A binder for this site on the bacterial HigA-family addiction module antidote protein faced a mixed surface: leucine, isoleucine and proline side chains that invite burial, bordered by acids, amides and hydroxyls that need polar partners once water is displaced.

Target sequence: MTTQMFDPPHPGEIIKELCLDPLGLSVTEAAEALGVSRKTLSSILNGRAGISPEMAIRLSKAFDTTPESWMNQQAQYDLWQAQQVAGSIKVKRLYAA

Starting minibinder, 73 residues: SKAAVIRKLIPQIRTSPPTLSMLPQFQKSLLAVVERAKADGDPDMVRLAREGLVEVDRARPRQREVEARAARQ

The predicted pose of the binder on its target:
Amino acid sequence: MTTQMFDPPHPGEIIKELCLDPLGLSVTEAAEALGVSRKTLSSILNGRAGISPEMAIRLSKAFDTTPESWMNQQAQYDLWQAQQVAGSIKVKRLYAA
Amino acid sequence: SKAAVIRKLIPQIRTSPPTLSMLPQFQKSLLAVVERAKADGDPDMVRLAREGLVEVDRARPRQREVEARAARQ
């Protein structure tokens, strides 16, 4: 059972505040380097869109990380959001305790 | 804000650490935050960013073992 953790940041917040800001990169410069439109990147940075597998690959190349790193961050964020309403999710147990 | 992101990252790193490849990126970023906060005279941000660096350092050897074990399979 996954234990509850503190509200993880959206991956876009990490990219904006901890990846782009320390490099002094504008959204336009970062979008160009990532090979995406400014609109696409902006939606991620503002938390309106999540990290797709293709975007995870682009980020991994840009920041010398792995695509799995970014997908994991997205998954942790999504799981936390779902956990906030987990009590209303009714599921039948399929294995003996 | 930068502080809000770091405050969220600290418990995340502690309980469900990011992959090994992400920890060096967080370290680099947090070191840059510390240096900027010192220059700005912001001791609260220095303390917060250093807490993040401690958690990164604690998580790295554990995550290294986890990923090495996974790679053998």

However believable, the structures and binding effects described here were computed, not measured.

## Mutant 1: K2E + S29N

In the starting binder, Lys2 on helix 1 formed a salt bridge with target Asp21, while Ser29 on helix 2 lay against target Leu18 and hydrogen-bonded to its backbone. The mutant came out far behind in the prediction and was dropped. No reliable complex emerged. Charge repulsion between Glu2 and target Asp21 was a plausible cause, though Asn29 may have contributed.

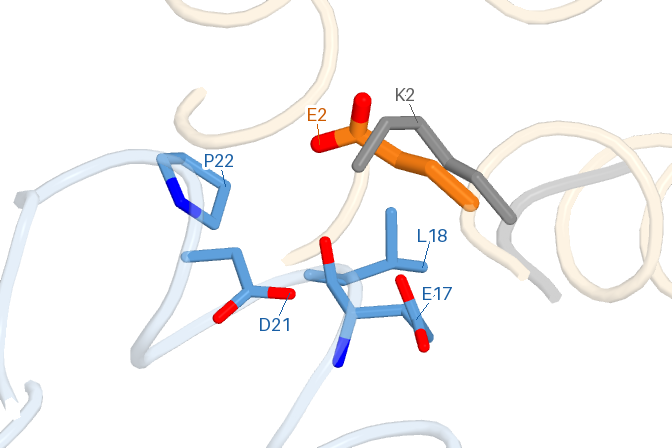
K2E near target Leu18 and Asp21, with the old side chain gray, the new one orange and target residues blue. Only one of the repeated predictions is pictured each time, with dashes for its possible hydrogen bonds; the text goes by what most predictions agree on, which may be fewer bonds.

## Mutant 2: P17A + S21H + S29I

The binder's loop Pro17 grazed target Asn72 and Gln76. On helix 2, Ser21 hydrogen-bonded to target Thr66 and Ser69, and Ser29 met target Leu18. Together the changes were predicted to be helpful, and this became the working design. Ala17's backbone bonded to target Gln76, His21 reached target Glu68, Ser69 and Asn72, and Ile29 covered target Leu18 and Cys19. Both the nonpolar burial and the new hydrogen bonds could have helped.

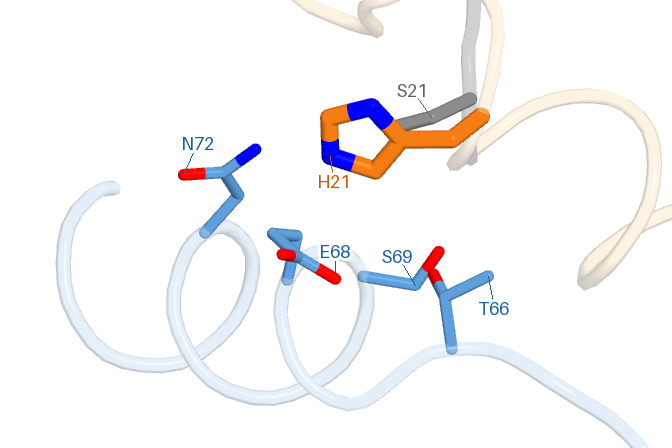
S21H near target Thr66, Glu68, Ser69 and Asn72, with the old binder overlaid on the new pose.

## Mutant 3: I6L + A17T

Ile6 on helix 1 rested against target Leu18, and Ala17 held its backbone bond to target Gln76. The pair came out behind in the prediction and was discarded. Leu6 kept the same partner, but Thr17 bonded to target Thr2 instead, and binder Gln12 and Met22 also lost target Gln76. A looser hold on that glutamine may have been the cost.

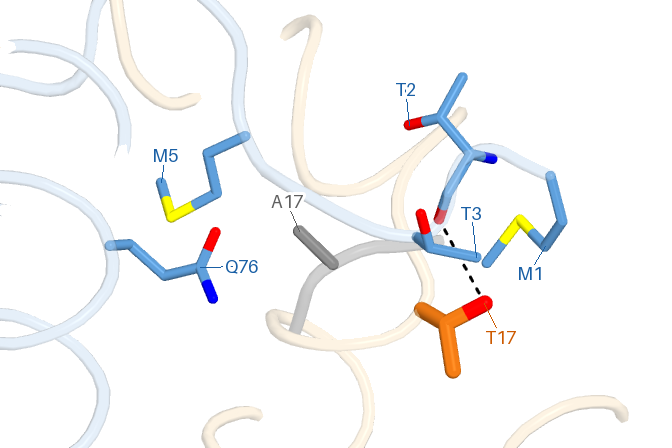
A17T with target Thr2, Met5 and Gln76.

## Mutant 4: K8R + K28Y

Both binder lysines made salt bridges, Lys8 on helix 1 to target Glu13 and Lys28 on helix 2 to target Asp64. Replacing them was predicted to be harmful, so both stayed. Arg8 bridged target Asp7 as well as Glu13, while Tyr28 lay along target Phe63, Asp64 and Thr65. Losing the charge pair at position 28 possibly outweighed those gains, though binder Val5 also lost some packing.

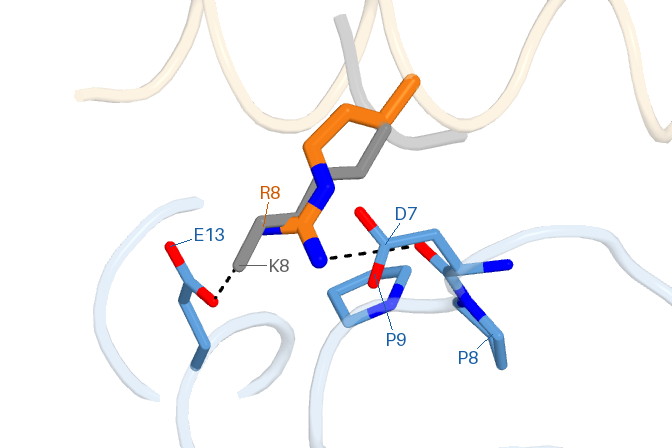
K8R beside target Asp7, Pro9 and Glu13.

## Mutant 5: V5L + M22N

Val5 on helix 1 nestled among target Pro9, Glu13, Ile14, Glu17 and Leu18, and Met22 on helix 2 spanned target Ser69, Asn72, Gln73 and Gln76. The prediction put this mutant behind the working design. Leu5 kept the same neighbors, whereas the shorter Asn22 reached only target Ser69 and Asn72. That lost coverage was a likely cause, alongside binder Gln12 losing its bonds to target Gln73 and Gln76.

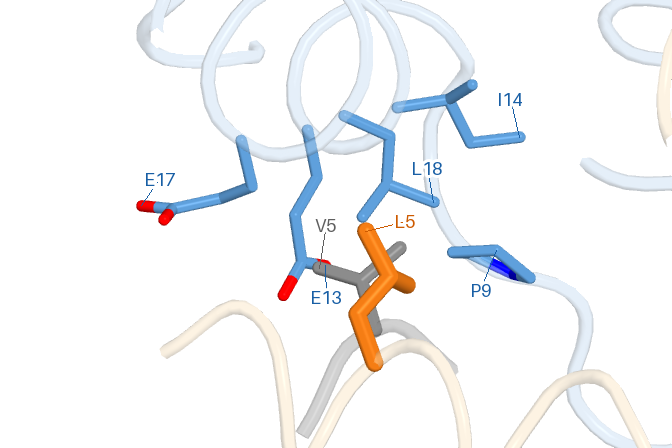
V5L among target Pro9, Ile14 and Leu18.

## Mutant 6: S16L + H21L

Ser16 in the binder's loop had no lasting partner, while His21 leaned on target Glu68 and Ser69 and hydrogen-bonded to target Asn72. The two leucines were predicted to be very harmful and were not kept. The binder could not be placed with confidence. Perhaps Leu21, whose side chain cannot hydrogen-bond, suited that polar patch poorly, but it was never tested alone.

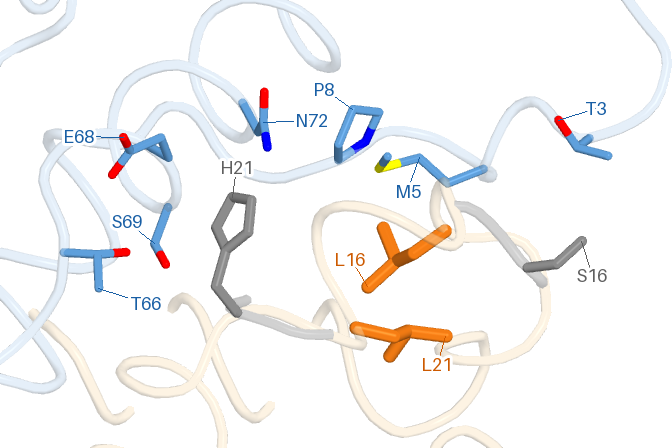
H21L and S16L overlaid on the earlier design's pose, with target Met5, Glu68, Ser69 and Asn72.

## Mutant 7: A32V + A39K

Farther along helix 2, Ala32 brushed target Pro22, and Ala39 made no consistent contact. This mutant came out ahead in the prediction and was carried forward. Val32 reached target Leu23, plausibly extending the hydrophobic contact, while Lys39 stayed off the target. Contacts around the binder's loop also shifted, so the credit was uncertain.

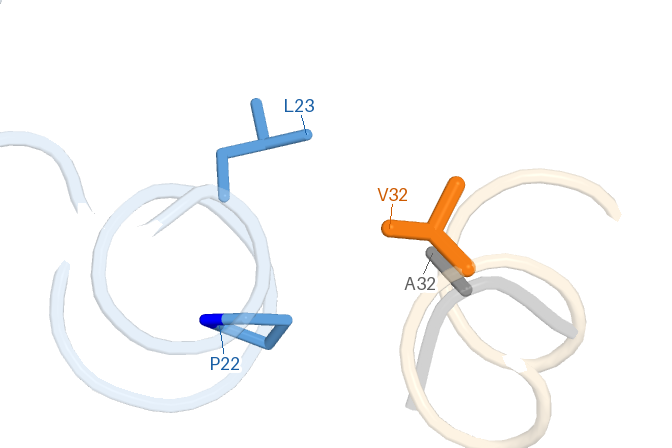
A32V next to target Pro22 and Leu23.

## Mutant 8: P24D + E35A

Neither Pro24 nor Glu35, both on binder helix 2, steadily touched the target. The changes were predicted to be helpful and joined the working design. The new residues found no partners either, so direct contacts did not explain the gain. Removing a helical proline may have settled the binder, whose Gln12 regained its bonds to target Gln73 and Gln76.

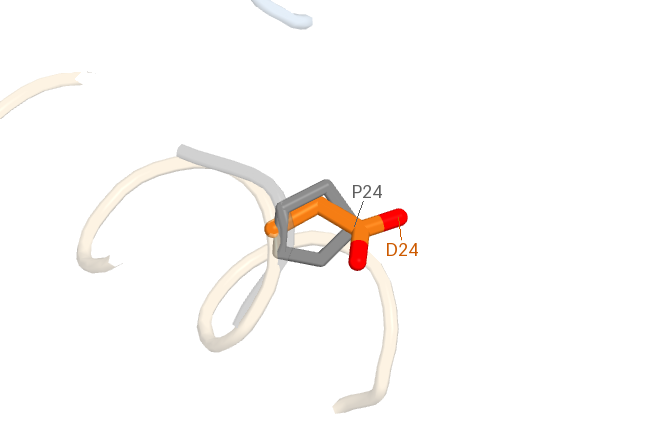
P24D, with no target residue near enough to draw.

## Mutant 9: K8Y + K28M

Binder Lys8 lay against target Pro9 and paired with target Glu13, and Lys28 still paired with target Asp64. In the prediction the mutant fell far behind, and the lysines remained. There was no trustworthy pose to inspect, but neutral side chains could make neither salt bridge, a likely handicap against this acidic surface.

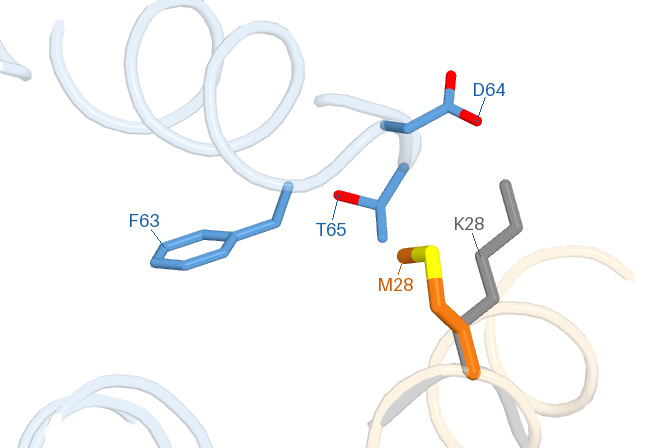
K28M overlaid on the earlier design's pose, near target Phe63, Asp64 and Thr65.

## Mutant 10: Q12V + V33D

Gln12 on helix 1 hydrogen-bonded to target Gln73 and Gln76, and Val33 on helix 2 sat against target Leu18. This combination was predicted to be severely harmful and was rejected. No convincing bound arrangement appeared. Either change could have been responsible, since one removed an amide from polar partners and the other put a charge where a leucine had been covered.

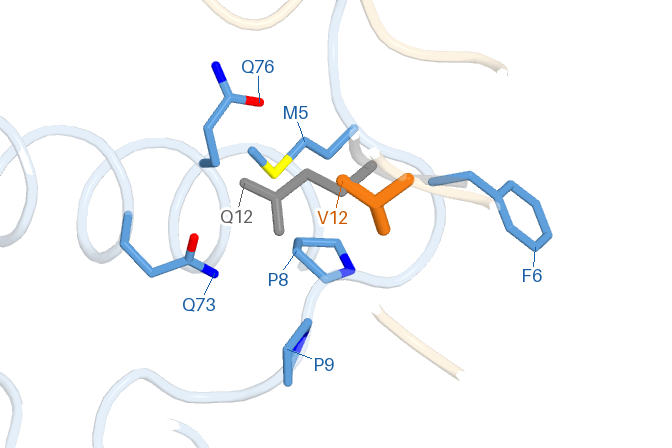
Q12V with target Phe6, Gln73 and Gln76.

## Mutant 11: S16G + P18A

In the binder's loop, Ser16 now hydrogen-bonded to target Gln76, while Pro18 had no regular partner. The mutant came out ahead in the prediction and became the working design. Neither new residue held the target, but Ala17's backbone bonded to target Gln76, Thr19 bonded to target Asn72, and Leu9 met target Ile14. A more pliable loop may have let these binder residues seat better.

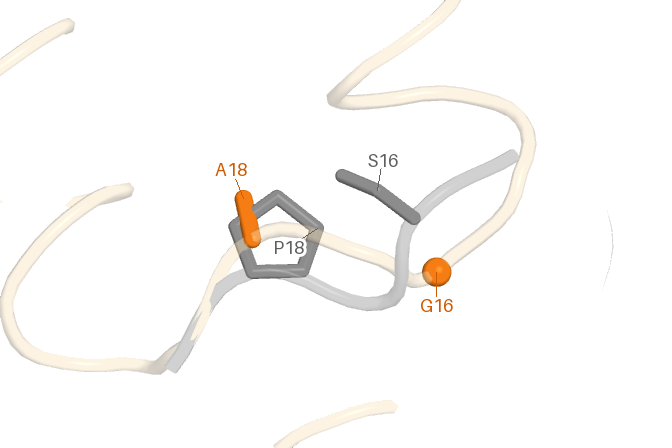
S16G and P18A, with the old binder overlaid on the new pose and no target residue close enough to show.

## Mutant 12: M22G + Q25N + F26M

On helix 2, Met22 covered target Ser69, Asn72, Gln73 and Gln76, Gln25 hydrogen-bonded to target Thr65, Ser69 and Trp70, and Phe26 skimmed target Ile14 and Gln73. The trio was predicted to be harmful and was set aside. Gly22 scarcely reached target Ser69, Asn25 bonded to target Thr66 and Ser69 but missed Trp70, and Met26 had no stable contact. The smaller side chains probably left the interface underfilled.

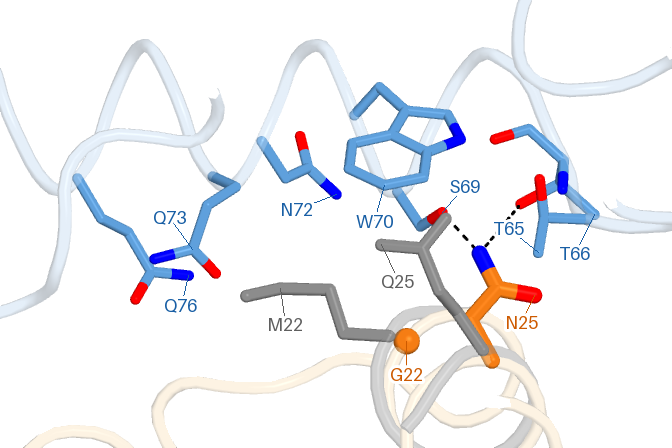
Q25N and M22G facing target Thr65, Ser69, Trp70 and Gln73.

## Mutant 13: V5L + P11N + T15I

On helix 1, Val5 occupied its niche by target Ile14 and Leu18, while Pro11 and Thr15 lightly touched target Phe6. The set was predicted to be harmless but no improvement, leaving the working design unchanged. Leu5 kept its neighbors, Asn11 and Ile15 settled onto target Phe6, and Lys8 traded target Glu13 for Asp7. This apparent tolerance for leucine pointed toward M22N as the trouble in mutant 5.

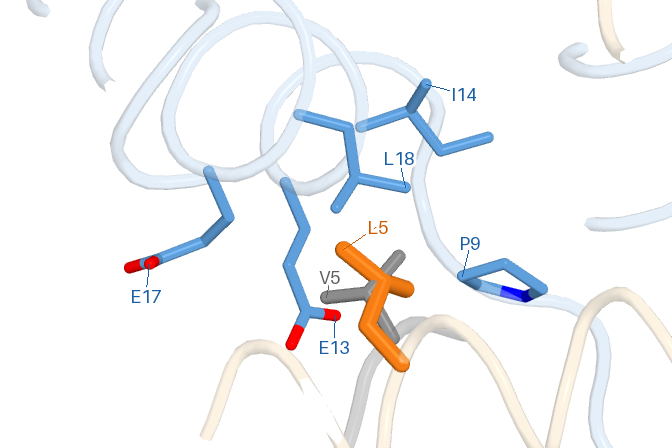
V5L with target Glu13, Ile14, Glu17 and Leu18.

## Mutant 14: K8Y + Q25Y

Binder Lys8 bridged to target Glu13, and Gln25 both packed against and bonded to target Thr65, Ser69 and Trp70. The double tyrosine came out far behind in the prediction and went no further. No dependable pose resulted. Tyr25 may have been too bulky, though K8Y, shared with mutant 9, was equally suspect.

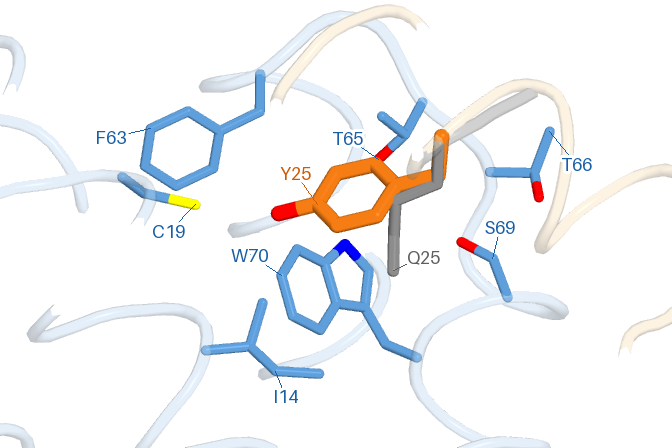
Q25Y overlaid on the earlier design's pose, among target Phe63, Thr65, Ser69 and Trp70.

## Mutant 15: D24G + I29S

On helix 2, Asp24 had no steady partner, and Ile29 covered target Leu18 and Cys19. The changes were predicted to be harmful, so neither was adopted. Ser29 only grazed that pair, and binder Gln25 lost its bonds to target Thr65 and Trp70. Reduced hydrophobic burial was a likely reason, although glycine could also have weakened the helix.

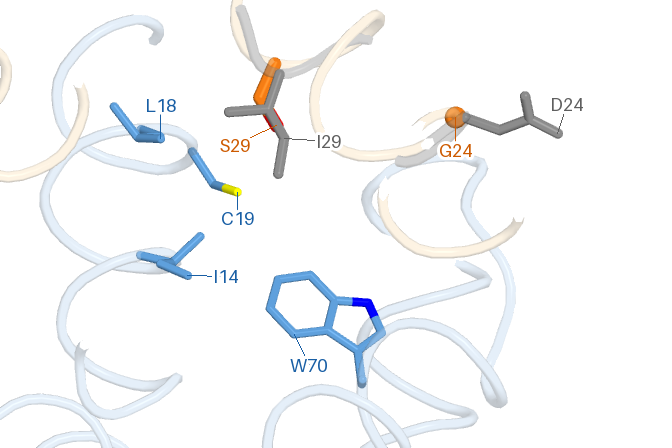
I29S and D24G with target Ile14, Leu18, Cys19 and Trp70.

## Mutant 16: S1H + H21N

Ser1 at the binder's tip just reached target Glu17, while His21 bonded to target Thr66 and lay against target Glu68 and Ser69. The mutant came out about level in the prediction, and the working design stood. His1 rested on target Glu17, whereas Asn21 kept only faint contact. Unless the changes offset each other, position 21 did not seem to require histidine.

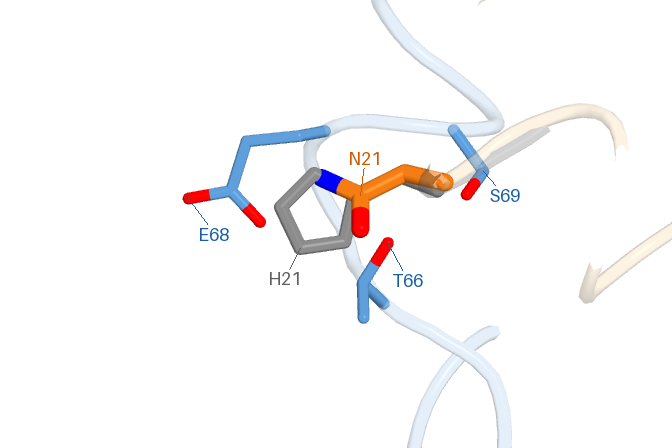
H21N near target Thr66, Glu68 and Ser69.

## What the target wanted

The best design was mutant 11, which came out far ahead of the start in the prediction and carried S16G + P17A + P18A + S21H + P24D + S29I + A32V + E35A + A39K.

Final sequence: SKAAVIRKLIPQIRTGAATLHMLDQFQKILLVVVARAKKDGDPDMVRLAREGLVEVDRARPRQREVEARAARQ

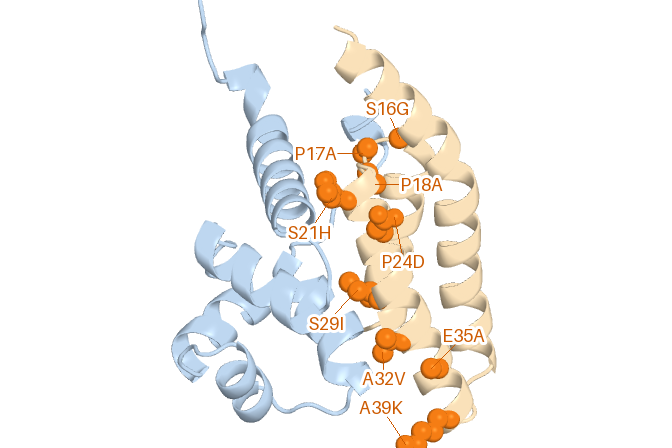
The final complex, with the target pale blue, the binder pale orange and side chains that differ from the start as orange spheres.

Changes always came in groups, so preferences at single positions remained inferences. The predictions favored aliphatic side chains at binder positions 5, 6, 9, 29, 32 and 33, covering target Pro9, Ile14, Leu18, Cys19 and Leu23. Around them, they favored lysines at 2, 8 and 28, opposite target Asp21, Glu13 and Asp64. The target's polar stretch from Thr65 to Gln76 was best served by binder Gln12 and Gln25, a long side chain such as Met22, and a polar residue at 21, with a proline-free loop alongside.

The predictions disfavored mutants that neutralized or reversed those lysines, shortened residues 22 and 25, put polar or charged groups at 29 or 33, or placed hydrophobic or bulky replacements at 12, 21 or 25.